# Minibinder design review: DUF4426 domain-containing protein

The target is a DUF4426 domain-containing protein from Betaproteobacteria.

Target sequence: MPRLISRSLALLALFALATSAPAAGNLAPQTSSQSSVTVKVTPQSLAGAEWAFELVFDTHTQDLKDEPLNSAVLVVDGGAPSAATDWKGDAPGGHHRKGVLRFKAPPGSAANVELRLKRPAESAPRVFRWQLR

Starting minibinder: QVEFTEEELRELIGEDYPEFLKLFKERFRERLGRDPSKEERVQGVQYYYIMQGFFDSMEEVIEDFLDWYEANQ

Predicted complex (target, then binder):
Amino acid sequence: MPRLISRSLALLALFALATSAPAAGNLAPQTSSQSSVTVKVTPQSLAGAEWAFELVFDTHTQDLKDEPLNSAVLVVDGGAPSAATDWKGDAPGGHHRKGVLRFKAPPGSAANVELRLKRPAESAPRVFRWQLR
Amino acid sequence: QVEFTEEELRELIGEDYPEFLKLFKERFRERLGRDPSKEERVQGVQYYYIMQGFFDSMEEVIEDFLDWYEANQ
């Protein structure tokens, strides 16, 4: 059995105070800053037949070529990923882009909502989470 | 769970459809010891359509689907 667990747990405990938690409230904005690009996702409506998320991309250095309709998925309560149904926002390009991404609401009540966004040239998707219950 | 019909998925995926389905059936049988049902085949193809941009190959998509599917049994 490896003997590295106790040191790793101590380091993780210290970083637990530094990890950002979601802001208060069920629909608080979630922000991801890496690779010189900040993405902020704010749920606008998680009720009714469609769910809507505002996405804001900001960078000082890159040309933002994302196509969110084809590069984001919604995962609710560990279920199968769902494709976005609509994107209305700024055209590809530039250093600041804003728009609204829509998904068909999943059936039933939702507790854990996860939006995954694959940005061009990033090896891992960005993940944004909300806990509604 | 299934957002698209089989007919819609054939159209959306085009030339990839028969290739993916063949690999999916082979790998499904290898991991789960049986052939997938029609519904399971549609679920797998839908997963490919939705998730292909997150992976580098059809094989990776299939393994990710099967990991998810087995965990949700």

All structures and effects on binding described here are computed estimates, untested by experiment.

## Helix 3 and the N-terminal loop

The first mutant is Y47L, in binder helix 3, where the tyrosine rests against target P81. Scoring Y47L suggests much poorer binding than the starting design, which remains the incumbent. The mutant cannot be placed reliably on the target. Aromatic rings often stack well on proline, and leucine probably lacks the broad, flat face that this contact needs.

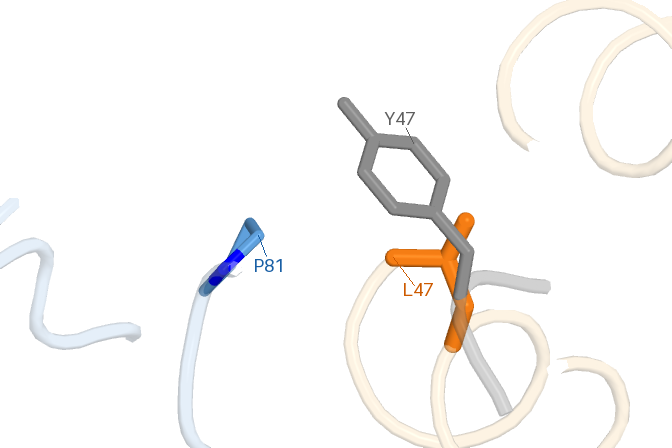
Y47L beside target P81, with the old side chain in gray, the new one in orange and the target in blue. Each close-up shows one of several predicted models, with close polar atoms joined by dashes; the text goes by what most predictions agree on, which may be fewer bonds.

F54V changes another helix 3 residue, a phenylalanine that touches target S71, V73, R116, K118 and P125. Following F54V, predicted binding is greatly reduced. No dependable arrangement of the complex emerges. Valine is presumably too short to span this patch, and its branching next to the backbone is also less suited to a helix.

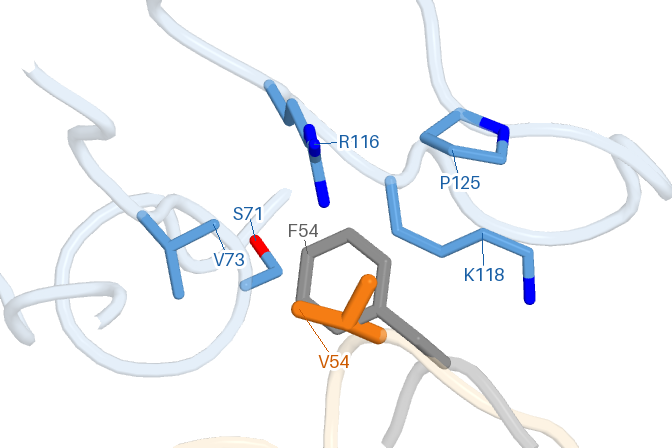
F54V with target S71, V73, R116, K118 and P125.

E3Q lies in the binder's N-terminal loop, where the glutamate only grazes target S82. The E3Q mutant is predicted to bind more tightly than the incumbent, and takes its place. Q3 lies against target A83 and hydrogen bonds to its backbone, while neighboring binder F4 also gains contact with A83. An amide can donate a hydrogen bond where a carboxylate cannot, which may help the loop settle along the target's exposed backbone.

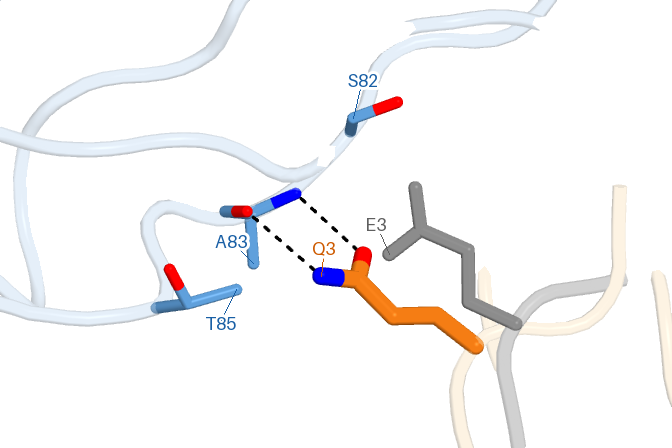
E3Q with target S82, A83 and T85.

With Q3 carried forward, Y47K puts lysine in place of the tyrosine lying on target P81. Scoring Y47K suggests far weaker binding. The binder's position becomes uncertain, so no new contacts can be assigned. A flexible, charged chain is probably a poor substitute for a ring, since proline offers it no opposite charge.

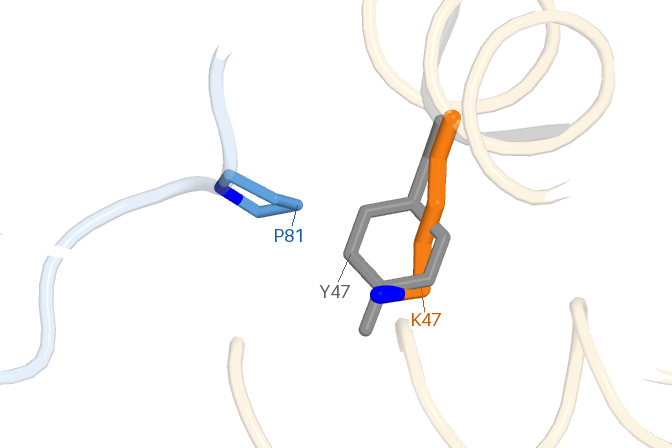
Y47K near target P81, with the mutant superimposed on the earlier design's pose.

F54Y adds a hydroxyl to the binder ring that, in this incumbent, meets target V73, R116, K118 and P125. Following F54Y, binding is expected to fall sharply. Although the ring is retained, the mutant has no well-defined docking position. The site may lack room for the hydroxyl, or may bury it without a hydrogen-bonding partner.

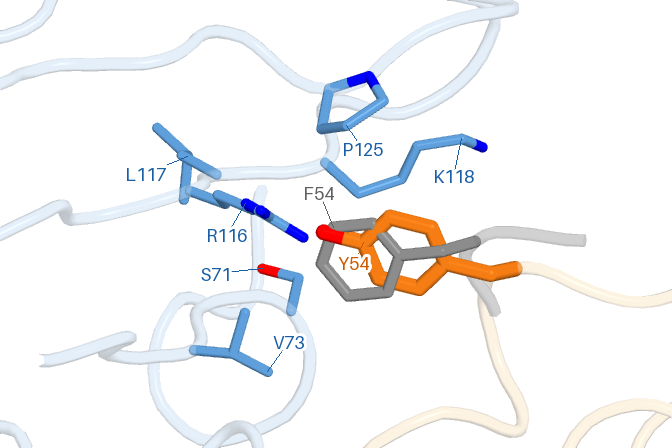
F54Y with target S71, V73, R116, L117, K118 and P125.

## The surface around target P81, A83 and V73

F4M replaces the binder loop phenylalanine that leans on target A83. The modeled F4M complex is much weaker than the incumbent's. M4 makes no lasting target contact, binder Q3 loses both its hydrogen bond and its packing at A83, and binder I50 leaves target V73, although binder F54 picks up target S71. The rigid ring at position 4 may brace the loop so that its neighbor can reach the target.

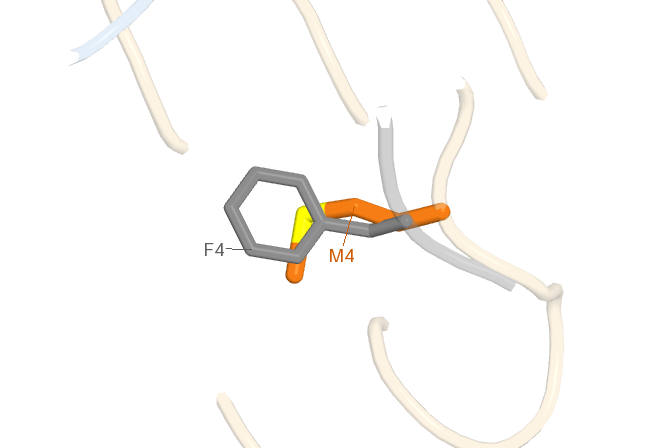
F4M, with the old binder overlaid on the new pose and no target residue near enough to draw.

I50M alters a helix 3 isoleucine that sits against target V73 and A83. Scoring I50M points to a large loss of binding. The prediction does not settle on a trustworthy complex. Methionine is also hydrophobic, so the likely issue is shape: compact, branched isoleucine may fit these small target side chains better than a longer, more mobile chain.

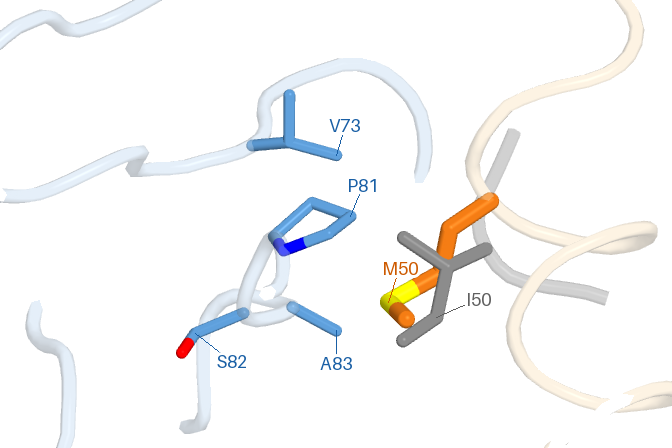
I50M with target V73, P81, S82 and A83.

I50D puts aspartate at the same contact with target V73 and A83. Following I50D, computed binding is severely reduced, and again no reliable placement is found. Besides giving up the shape of isoleucine, the substitution would probably force a carboxylate to shed water against a nonpolar surface.

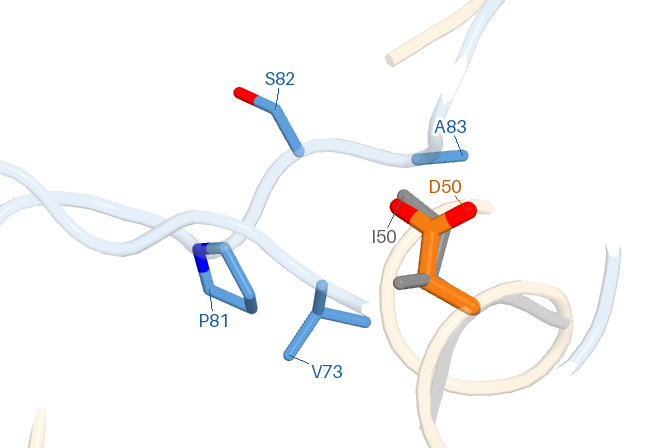
I50D superimposed on the earlier design's pose, with target V73, P81, S82 and A83.

Y47F removes just the hydroxyl from the binder tyrosine on target P81. The Y47F mutant is predicted to bind far less tightly than the incumbent. Its orientation on the target is unresolved, and the tyrosine's contacts include no hydrogen bond that would explain the loss. An aromatic ring alone appears insufficient, so extra reach or a polar edge may matter.

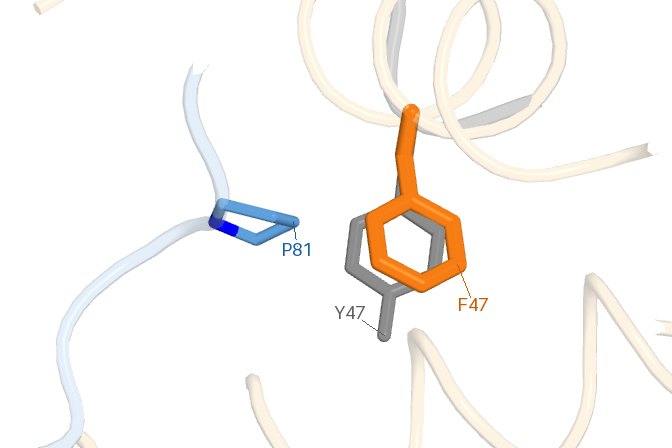
Y47F beside target P81, with the mutant laid over the earlier design's pose.

F54L exchanges the binder ring touching target V73, R116, K118 and P125 for leucine. Scoring F54L suggests poorer binding. L54 keeps V73, R116 and P125 and adds target S71 and A72, but lets go of K118, which forms a salt bridge with binder D56. Meanwhile, binder Q3 and F4 lose their hold on target A83, including the hydrogen bond. Leucine seems a partial substitute that seats the binder differently, at a cost the new contacts do not repay.

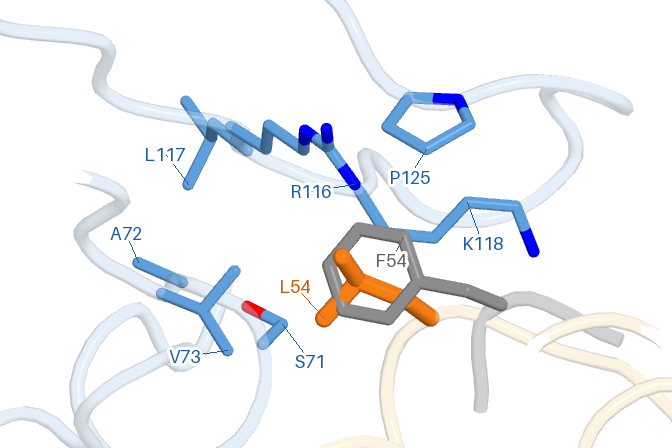
F54L with target S71, A72, V73, R116, L117, K118 and P125.

F4L puts leucine in place of the loop phenylalanine next to target A83. Following F4L, predicted binding drops steeply. The binder shifts on the target, L4 finds no consistent partner, and binder Q3 and I50 both part from A83, breaking the Q3 hydrogen bond. As with methionine, a nonaromatic hydrophobic residue seems unable to support the loop.

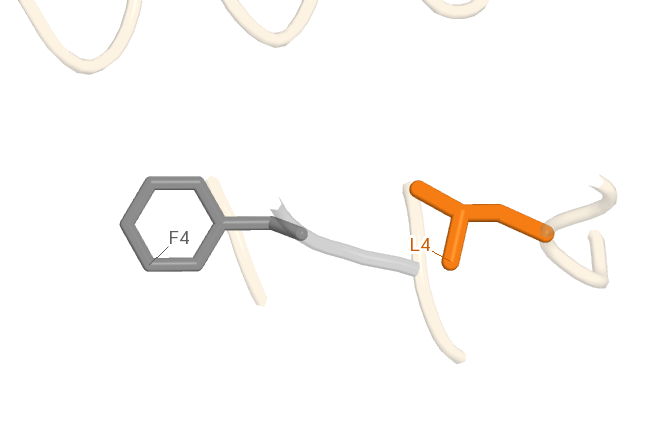
F4L, with the old binder superimposed on the new pose and no target residue within drawing range.

Y47W introduces tryptophan where the binder tyrosine meets target P81. The modeled Y47W complex is tighter than the incumbent's, so W47 is carried forward alongside Q3. The indole retains P81 and extends onto target A80. Its broader face probably covers more of this target loop. Like tyrosine, it is a large aromatic group with a polar edge, which distinguishes both from leucine, lysine and phenylalanine.

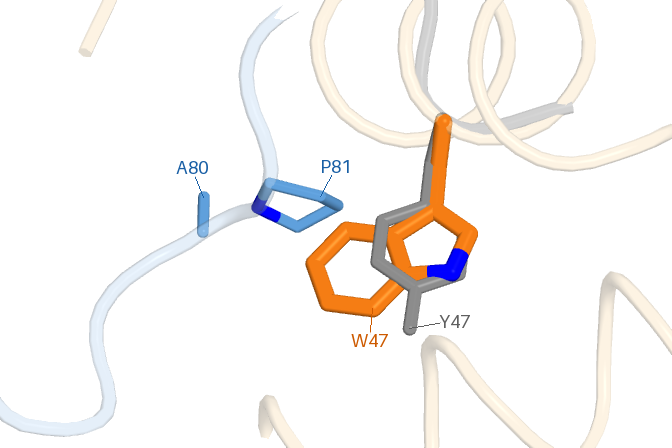
Y47W with target A80 and P81.

## The binder's termini

F4M is now made in the W47 background, where F4 still touches target A83. Scoring this mutant suggests weaker binding, though the penalty is smaller than before. M4 again fails to engage the target, binder Q3 loses its packing and hydrogen bond at A83, and binder I50 loses target V73. Binder F54 gains target A72. The repeated losses support the inference that F4 organizes the contacts around it.

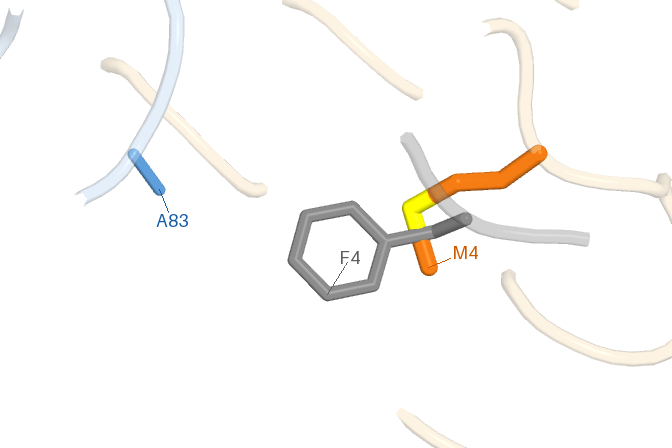
F4M beside target A83.

N72R changes a residue near the end of binder helix 4 that brushes target G78. Following N72R, predicted binding is essentially unaltered, and the incumbent keeps its asparagine. R72 forms no persistent contact with the target, although binder Q3 gains one with target S82. The arginine probably stays in solvent at the rim of the interface.

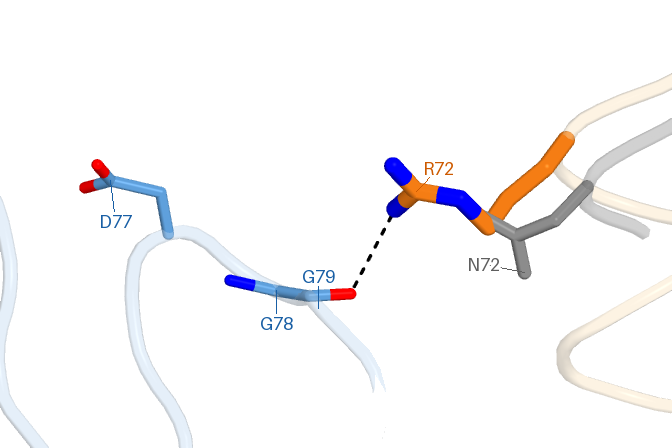
N72R with target D77, G78 and G79.

Q1M replaces the binder's first residue, which makes only glancing contact with target A80. The Q1M mutant is expected to bind about as tightly as the incumbent and is not retained. M1 touches A80 just as lightly. A chain end is often mobile, which may be why extra hydrophobic surface makes little difference here.

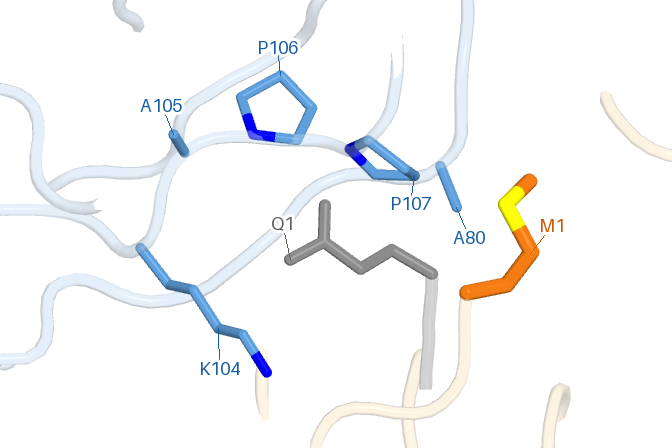
Q1M with target A80, K104, A105, P106 and P107.

## The target's V73 patch and the loop facing A83

F54K places lysine where the incumbent's phenylalanine covers target S71, V73, R116, K118 and P125. Scoring F54K suggests much poorer binding. No credible bound arrangement is obtained. The substitution removes the nonpolar ring and would bring a positive charge close to R116 and K118, so lost packing and repulsion are both plausible causes.

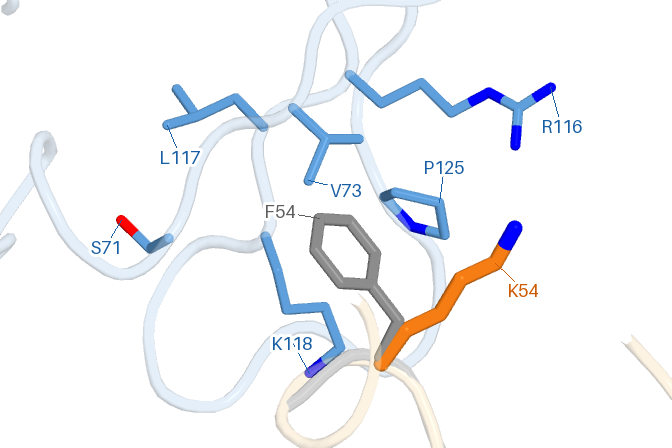
F54K overlaid on the earlier design's pose, with target S71, V73, R116, L117, K118 and P125.

Q3F replaces the binder glutamine that contacts target A83 and hydrogen bonds to its backbone. Following Q3F, modeled binding is greatly diminished, and where the binder sits is left in doubt. The phenylalanine side chain cannot reproduce an amide's hydrogen bonding, and its bulk may fit poorly against the target backbone.

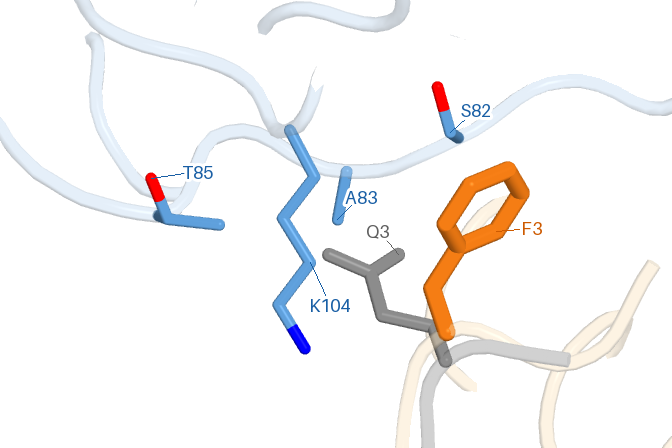
Q3F with target S82, A83, T85 and K104.

V2L lengthens a binder loop residue that has no regular contact with the target. The V2L mutant is predicted to bind more tightly than the incumbent, and replaces it. L2 makes no steady contact either, but adjacent Q3 now also lies against target S82. The benefit may be indirect, through the conformation of the loop. The contacts do not fully explain it, since N72R adds the same S82 contact without a predicted gain.

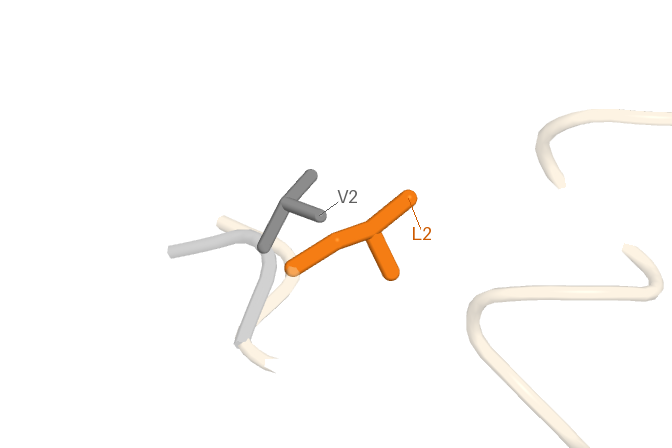
V2L, with no target residue close enough to be shown.

## The whole interface

The best design carries V2L+E3Q+Y47W and is predicted to bind far better than the starting design, with a confidently modeled interface.

Final sequence: QLQFTEEELRELIGEDYPEFLKLFKERFRERLGRDPSKEERVQGVQWYYIMQGFFDSMEEVIEDFLDWYEANQ

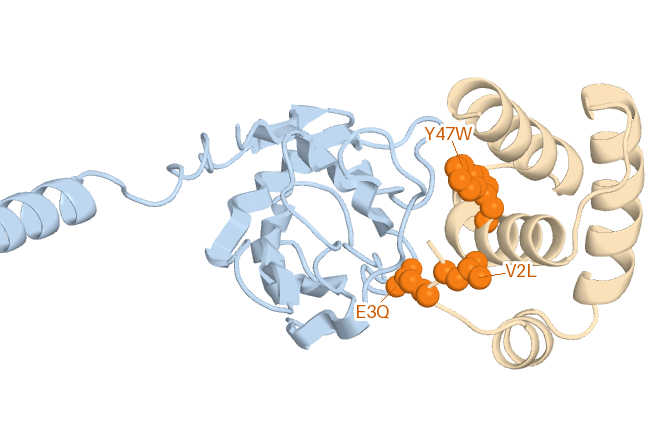
The whole final complex, with the target in pale blue, the binder in pale orange and the side chains changed by V2L+E3Q+Y47W as orange spheres.

The predictions favor a closely fitted, mostly nonpolar face on binder helix 3. Position 47 does best with tryptophan over target A80 and P81, followed by tyrosine. Position 50 favors isoleucine, which in the final complex meets target V73, P81, S82 and A83. Position 54 favors phenylalanine across target S71, V73, R116, K118 and P125. Binder M51 also contacts target V73 and P81, while binder W68, on helix 4, hydrogen bonds to the backbone of target G78 and rests on G79 and A80. Neither M51 nor W68 is varied, so their tolerance is unknown.

In the binder's N-terminal loop, the models favor glutamine at position 3 for its hydrogen bond to the target A83 backbone, flanked by leucine at 2 and phenylalanine at 4. Neither flanking residue is among the final design's direct contacts, so their likely role is to shape the loop. The substitutions tried at peripheral positions 1 and 72 make little predicted difference.

The predictions argue against the charged residues tried at binder positions 47, 50 and 54, against smaller side chains at 47 and 54, and against a bulky ring at 3. They also call for caution with apparently conservative changes: Y47F, F54Y, I50M and F4L each bring a large computed loss of binding, which suggests that this surface selects for side-chain shape as well as general chemistry.